# A minibinder for chemotaxis response regulator protein-glutamate methylesterase 1

The starting design is a 71-residue minibinder that lays helices 1 and 3 against chemotaxis response regulator protein-glutamate methylesterase 1 from Nitrososphaerota. All structures and outcomes here are computed predictions, not laboratory measurements.

Target: MEKTVIIVDDNRKIIEAVSDLLVKHSFKVLGTGINGQEAVNLYKSLNPDYVVMDIEMPKYDGLYGIDEILKVDFDAKIIVMSTDEKYEQQTIGKAARFLVKPNQIISLPKILNSI

Starting design: MSARSAASRRRDQREMNEAWEPLLDLLAEWRAARGRPRARRAVKRRAEELIESFSPEERRVFRGMLDELMN

Predicted structure:
């Protein structure tokens, strides 16, 4: 059973690294985006099982993306990544998990499979 | 084990983030060298040399990434 994901981060090299990791662990990457508005649009059009999303992105950040995706699907499974742990409090009750990058990126396949 | 101070954790996290950038560059080189095993071995050696210059904590994190992403 192939689980699907979208990856949203304004750093293309991070998108590619996370995509390689998830594909290696049998996830299907349906699409990628660079801000929170693209995250919402991808979610609506692709119906992924998971969203993996950075917080600090220009214009439409990940906190915006979380709120907008949850308006579309209250049960959306959103995993948020950030270089700064200060954002964790703002995701409580919204994101399924908060990960610190780069430290916890390699745990991502295990975390996605646990939720 | 006692928790380290918040200031120390922020400094360590900033150093981790800065160390991550050159590894991302090497991962991009690794992807570009698909189908060229000698080129991929050279990139992997450079990544291994890079992470040996890091602190023990940084080496653990980035060794895990190297093992996952460059094999």
């Amino acid at each position: 059973m192939e689980k699907t994901v979208i990856i949203v981060d304004d750093n293309r090299k991070i998108i590619e690294a996370v995509s390689d990791l998830l594909v290696k662990h049998s996830f299907k990457v349906l699409g990628t985006g660079i801000n929170g508005q693209e995250a919402v649009n991808l979610y609506k059009s692709l119906n992924p099982d998971y969203v993996v999303m950075d917080i600090e992105m220009p214009k439409y950040d990940g906190l915006y993306g979380i709120d907008e995706i949850l308006k579309v699907d209250f049960d959306a499974k959103i995993i948020v990544m950030s270089t700064d742990e200060k954002y964790e409090q703002q995701t409580i009750g919204k994101a399924a998990r908060f990960l610190v990058k780069p430290n916890q990126i390699i745990s991502l396949p295990k975390i996605l499979n646990s939720i | 084990m006692s928790a380290r101070s918040a200031a120390s954790r922020r400094r360590d996290q900033r150093e981790m983030n800065e160390a991550w950038e050159p590894l991302l560059d090497l991962l991009a080189e690794w992807r570009a060298a698909r189908g060229r095993p000698r080129a991929r071995r050279a990139v992997k050696r450079r990544a291994e040399e890079l992470i040996e210059s890091f602190s023990p904590e940084e080496r653990r994190v980035f060794r895990g990434m190297l093992d996952e992403l460059m094999n």

Residues belong to the binder unless marked as the target's. In helix 1, W20 rests on target I14, P102 and I105, and L24 on target K13 and I14. Salt bridges join R9 to target E85, D25 to target K13, and R31 to target E16 and D20. Helix 3 runs from target P102 and N103 toward target L21 and H25. This design is the first baseline, and a mutant's substitutions carry forward only if it becomes the new one.

## The helix 3 face

The mutant V61S, L69A, N71D underperforms the baseline in silico by a wide margin. In the baseline, V61 leans on target N103, L69 covers target D20 and L21, and N71 grazes target K24. The mutant cannot be placed reliably, so lost nonpolar packing is only a plausible cause.

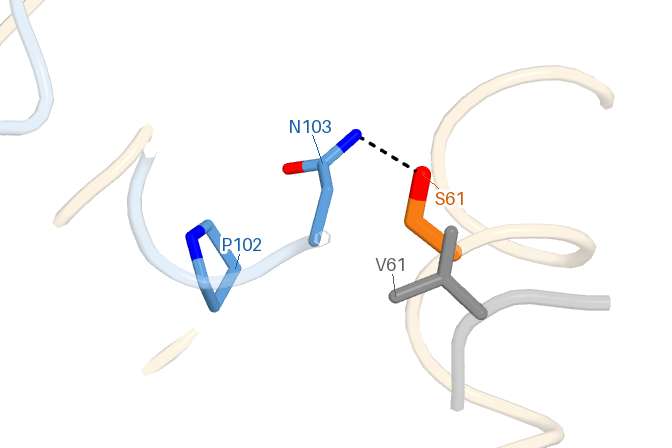
V61S near target P102 and N103, with the old side chain gray, the new one orange and target residues blue. Dashes in these pictures mark polar contacts in a single prediction; the text goes by what most predictions agree on, which may be fewer bonds.

E68V with L69F also underperforms heavily. F69 reaches target A17, L21 and I106, but V68 only skims target L21 and K24, giving up E68's hydrogen bonds to target K24 and H25. A short, branched valine probably anchors this helix end poorly.

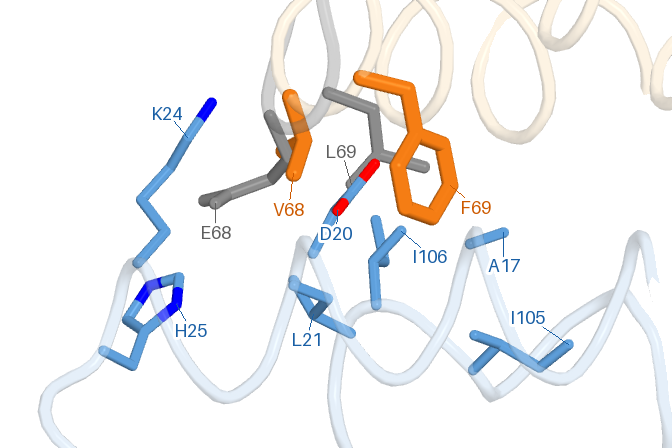
E68V and L69F beside target A17, L21, K24, H25 and I106.

## The central patch and the binder's outer surface

W20F with A32E outperforms in silico and becomes the baseline. F20 keeps tryptophan's contacts with target I14, P102 and I105, while position 32 has no lasting contact before or after. The smaller, wholly nonpolar ring may suit this hydrophobic patch better, though neither substitution is tested alone.

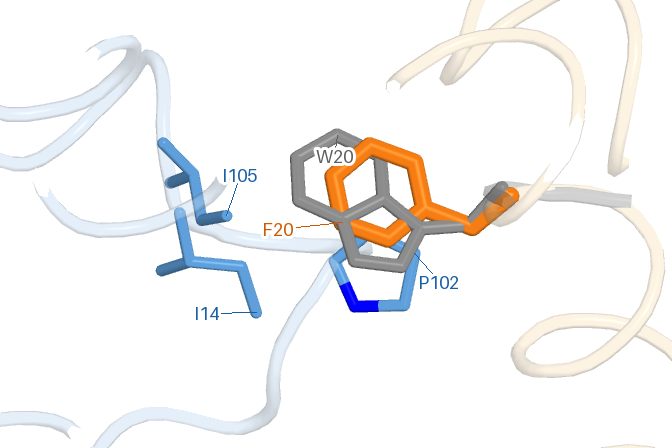
W20F against target I14, P102 and I105.

Adding D12R and E58Q outperforms that baseline, and both are kept. Neither position engages the target steadily in either form, so contacts do not explain the gain. The binder's more positive net charge could play a part.

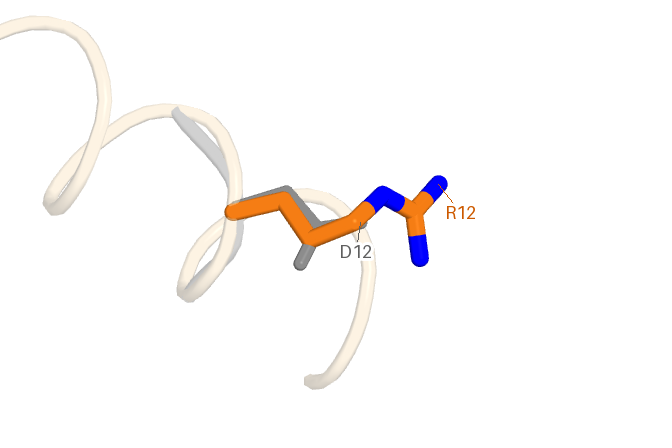
D12R, with no target residue close enough to show.

## Along helix 1

Together, Q13Y, N17H and R31H underperform. Y13 lies against target E85 and V100 instead of hydrogen bonding to target K101 and N103. H17 still touches target T83 but loses the bond to its backbone, and H31 replaces a salt bridge to target D20 with hydrogen bonds to target E16 and D20. Contacts from F20 to target I105 and F62 to target P102 also disappear, suggesting a looser fit overall.

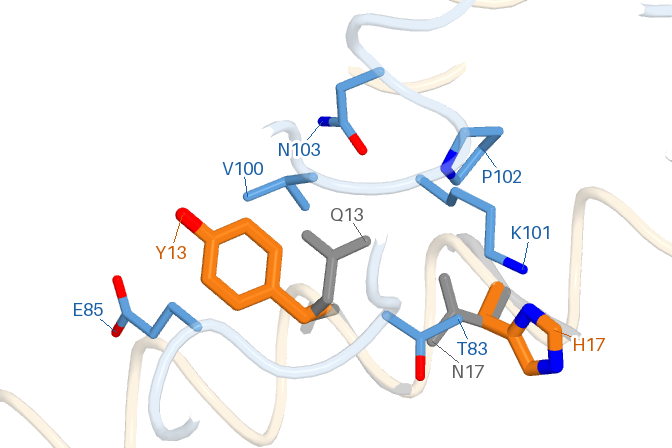
Q13Y and N17H near target T83, E85, V100, K101 and N103.

The mutant N17D, L24I, L27F underperforms as well. F27 gains packing on target A17 and D20, but I24 lets go of target I14. D17 lacks asparagine's amide donor and no longer bonds to the target T83 backbone. These losses appear to outweigh the added packing.

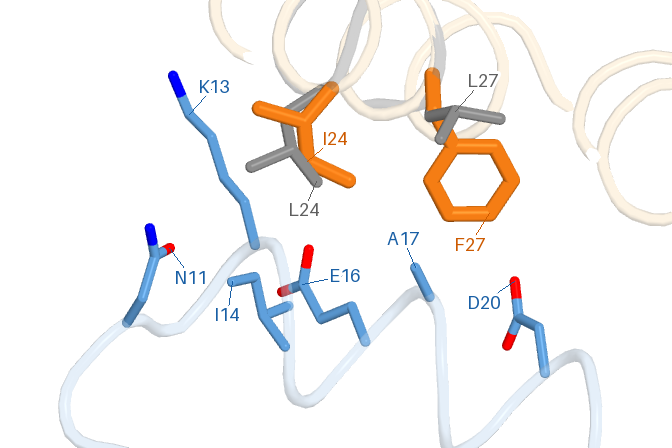
L24I and L27F facing target K13, I14, A17 and D20.

Pairing F20H with L24F underperforms by a large margin. F24 adds target A17 to leucine's contacts, but H20 holds only target P102, and M65 slips off target I105. A polar imidazole is probably a poor partner for target I14 and I105.

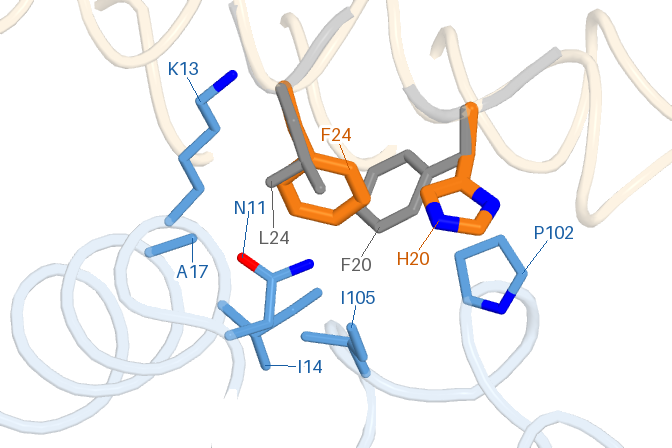
F20H and L24F among target K13, I14, A17, P102 and I105.

## The ends of the interface and the target loop

R9G with E68W greatly underperforms in silico. Glycine removes the salt bridge to target E85 and may weaken the helix. W68 still covers target L21, H25 and I106, but the hydrogen bonds to target K24 and H25 are gone, and M65 loses target I106. Bulk does not seem to replace these polar links.

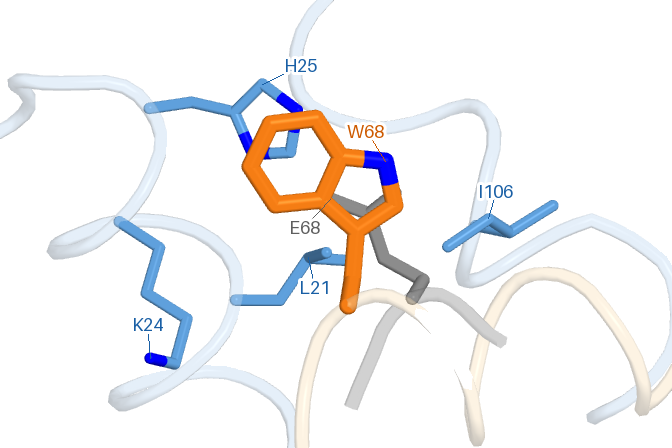
E68W beside target L21, K24, H25 and I106.

R9N with V61L underperforms too. L61 extends its packing from target N103 to target P102, while the short, neutral N9 makes no stable contact. Losing the charge pair with target E85 is the likelier cost.

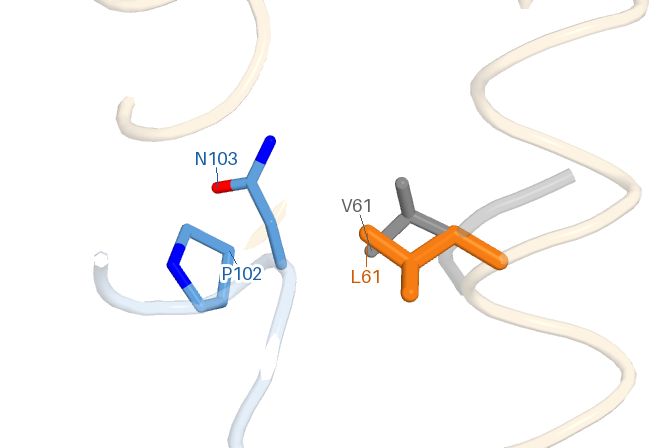
V61L next to target P102 and N103.

## Helix 1 and the turn beyond it

The F20L, R31K mutant underperforms sharply. K31 forms salt bridges with target E16 and D20, much as arginine can. L20 touches target P102 but not target I14 or I105, and M65 also loses target I105. Thinner coverage of the central patch may be responsible, although lysine's share is not isolated.

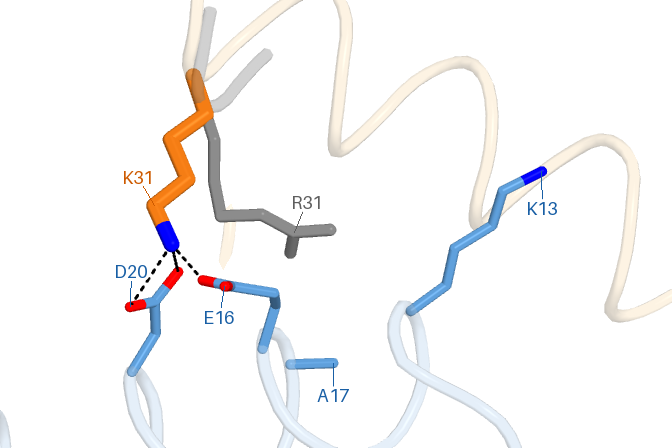
R31K opposite target E16 and D20.

R36Q with A39R performs on a par with the baseline and is not kept. These positions, in a loop and helix 2, have no persistent target contact in either design, which fits the neutral result.

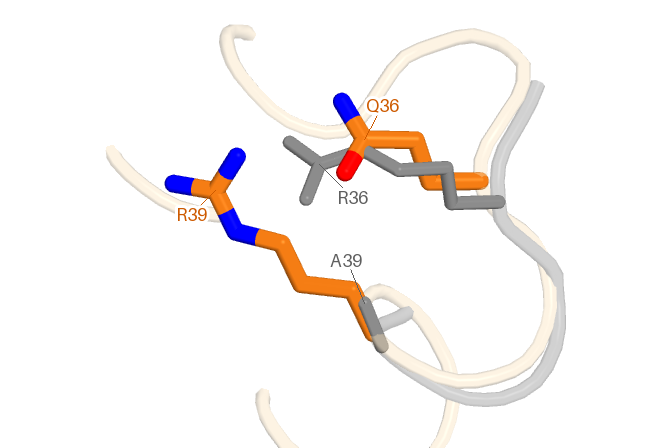
R36Q and A39R, with no target residue near enough to draw.

F20V with L27F roughly matches the baseline, which stays. V20 retains only target P102, and helix 3 sheds contacts with target P102, I105 and L21. In exchange, F27 covers target A17 and D20, L69 reaches target A17, and E21 forms a salt bridge with target K13. These gains may offset the smaller side chain, so a ring at position 20 is not indispensable.

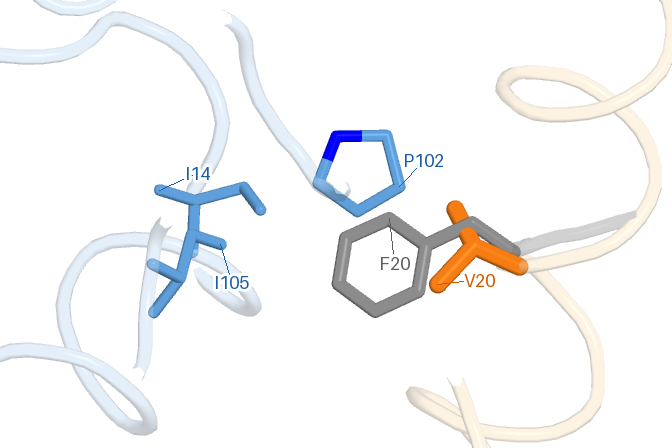
F20V over target I14, P102 and I105.

## Around target T83 and P102

Combining N17Q, E21Q and V61M underperforms in silico. Q17 preserves the hydrogen bond to target T83, and M61 stays on target N103. The glancing contact of E21 with target N11 goes, as does M65's packing on target I106, but these modest changes identify no clear cause.

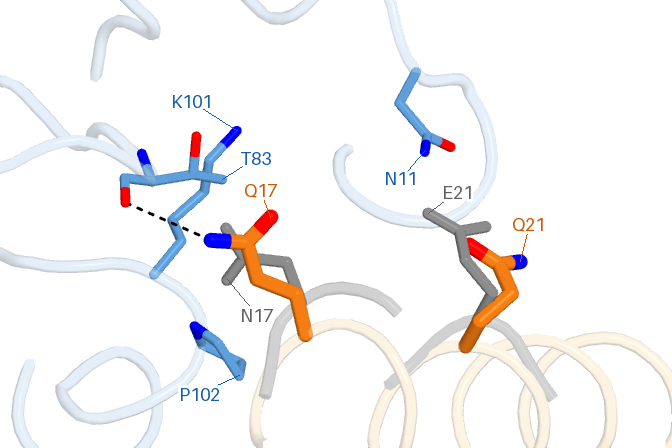
N17Q and E21Q near target N11, T83, K101 and P102.

N17L with M65L comes out about level and is not adopted. L17 trades the hydrogen bond to target T83 for extra packing on target P102, suggesting that this bond is replaceable. L65 keeps target I106 but leaves target P102 and I105. Nearby, L69 gains target A17 and E68 loses its backbone bond to target K24.

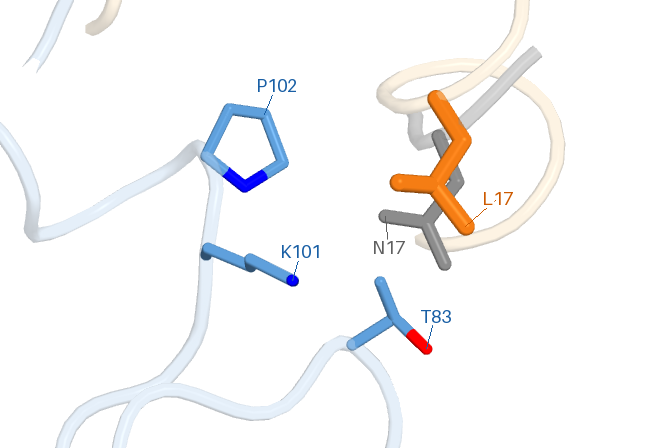
N17L beside target T83, K101 and P102.

With F20E, L24K and F62M, the mutant underperforms severely. The original side chains together cover target K13, I14, P102 and I105, and no dependable placement emerges for the mutant. Putting charges against this largely nonpolar surface is the probable problem.

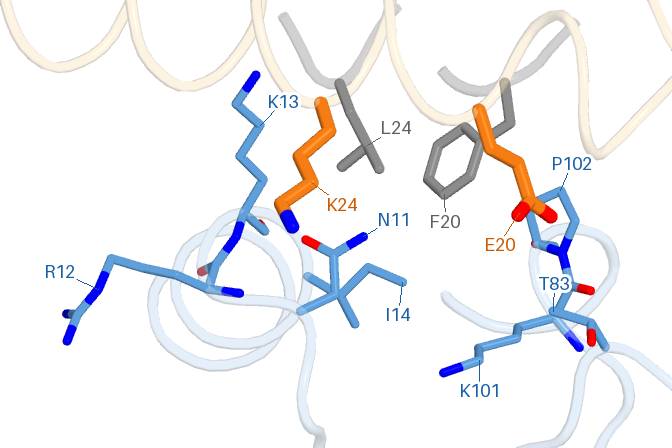
F20E and L24K, overlaid on the baseline's pose, near target K13, I14 and P102.

## The N-terminus and the flank of helix 1

The mutant S2P, A3P, L23F outperforms in silico and becomes the baseline. None of these positions holds a steady target contact, before or after. Elsewhere, L27 settles on target A17 and V61 on target P102, while M65 leaves target I105. The benefit looks indirect, perhaps from a stiffer N-terminus or altered packing within the binder.

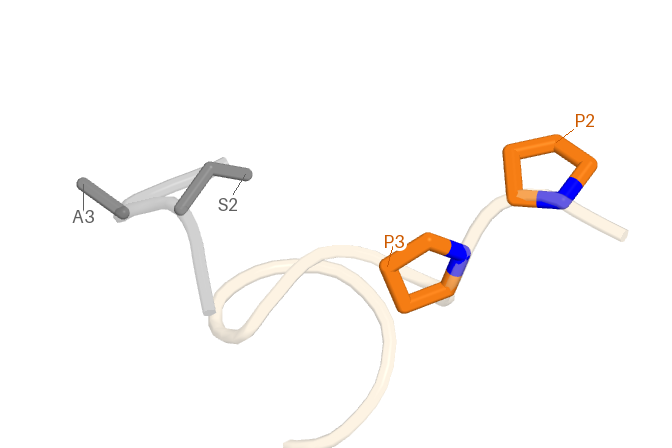
S2P and A3P, with the previous binder overlaid on the new pose and no target residue close enough to show.

## What the target favors

This last baseline is the best overall and far outperforms the starting design in silico. It carries S2P, A3P, D12R, W20F, L23F, A32E and E58Q, of which only W20F contacts the target steadily.

Final design: MPPRSAASRRRRQREMNEAFEPFLDLLAEWREARGRPRARRAVKRRAEELIESFSPEQRRVFRGMLDELMN

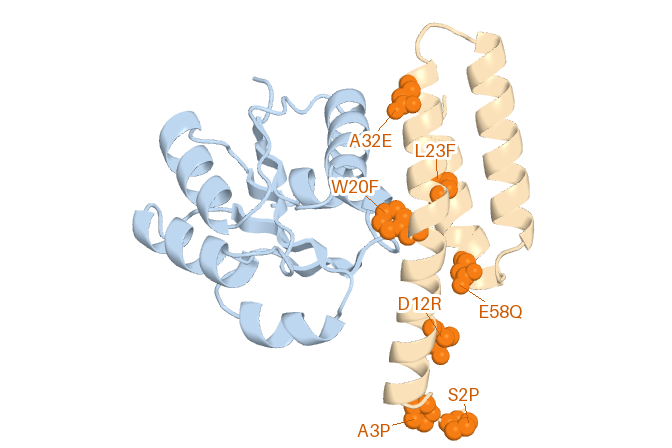
The final complex, with the target pale blue, the binder pale orange and side chains that differ from the start as orange spheres.

The predictions favor a nonpolar center: phenylalanine at 20 on target I14, P102 and I105, leucine at 24 beside it, and a hydrophobic residue at 27 over target A17. V61, F62, M65 and L69 continue that surface along helix 3.

Around the center, they favor polar anchors: R9 for target E85, Q13 for target N103, R31 for target E16 and D20, and E68 for target K24 and H25. Position 17 appears to accept either asparagine's hydrogen bond or leucine's packing. M16 and D25 also make contacts, but no mutant varies them.

Designs are predicted to fare worse with polar or charged residues at 20, small side chains at 61 and 69, or the loss of R9 or E68. Because every mutant combines substitutions, these preferences for single positions remain inferences.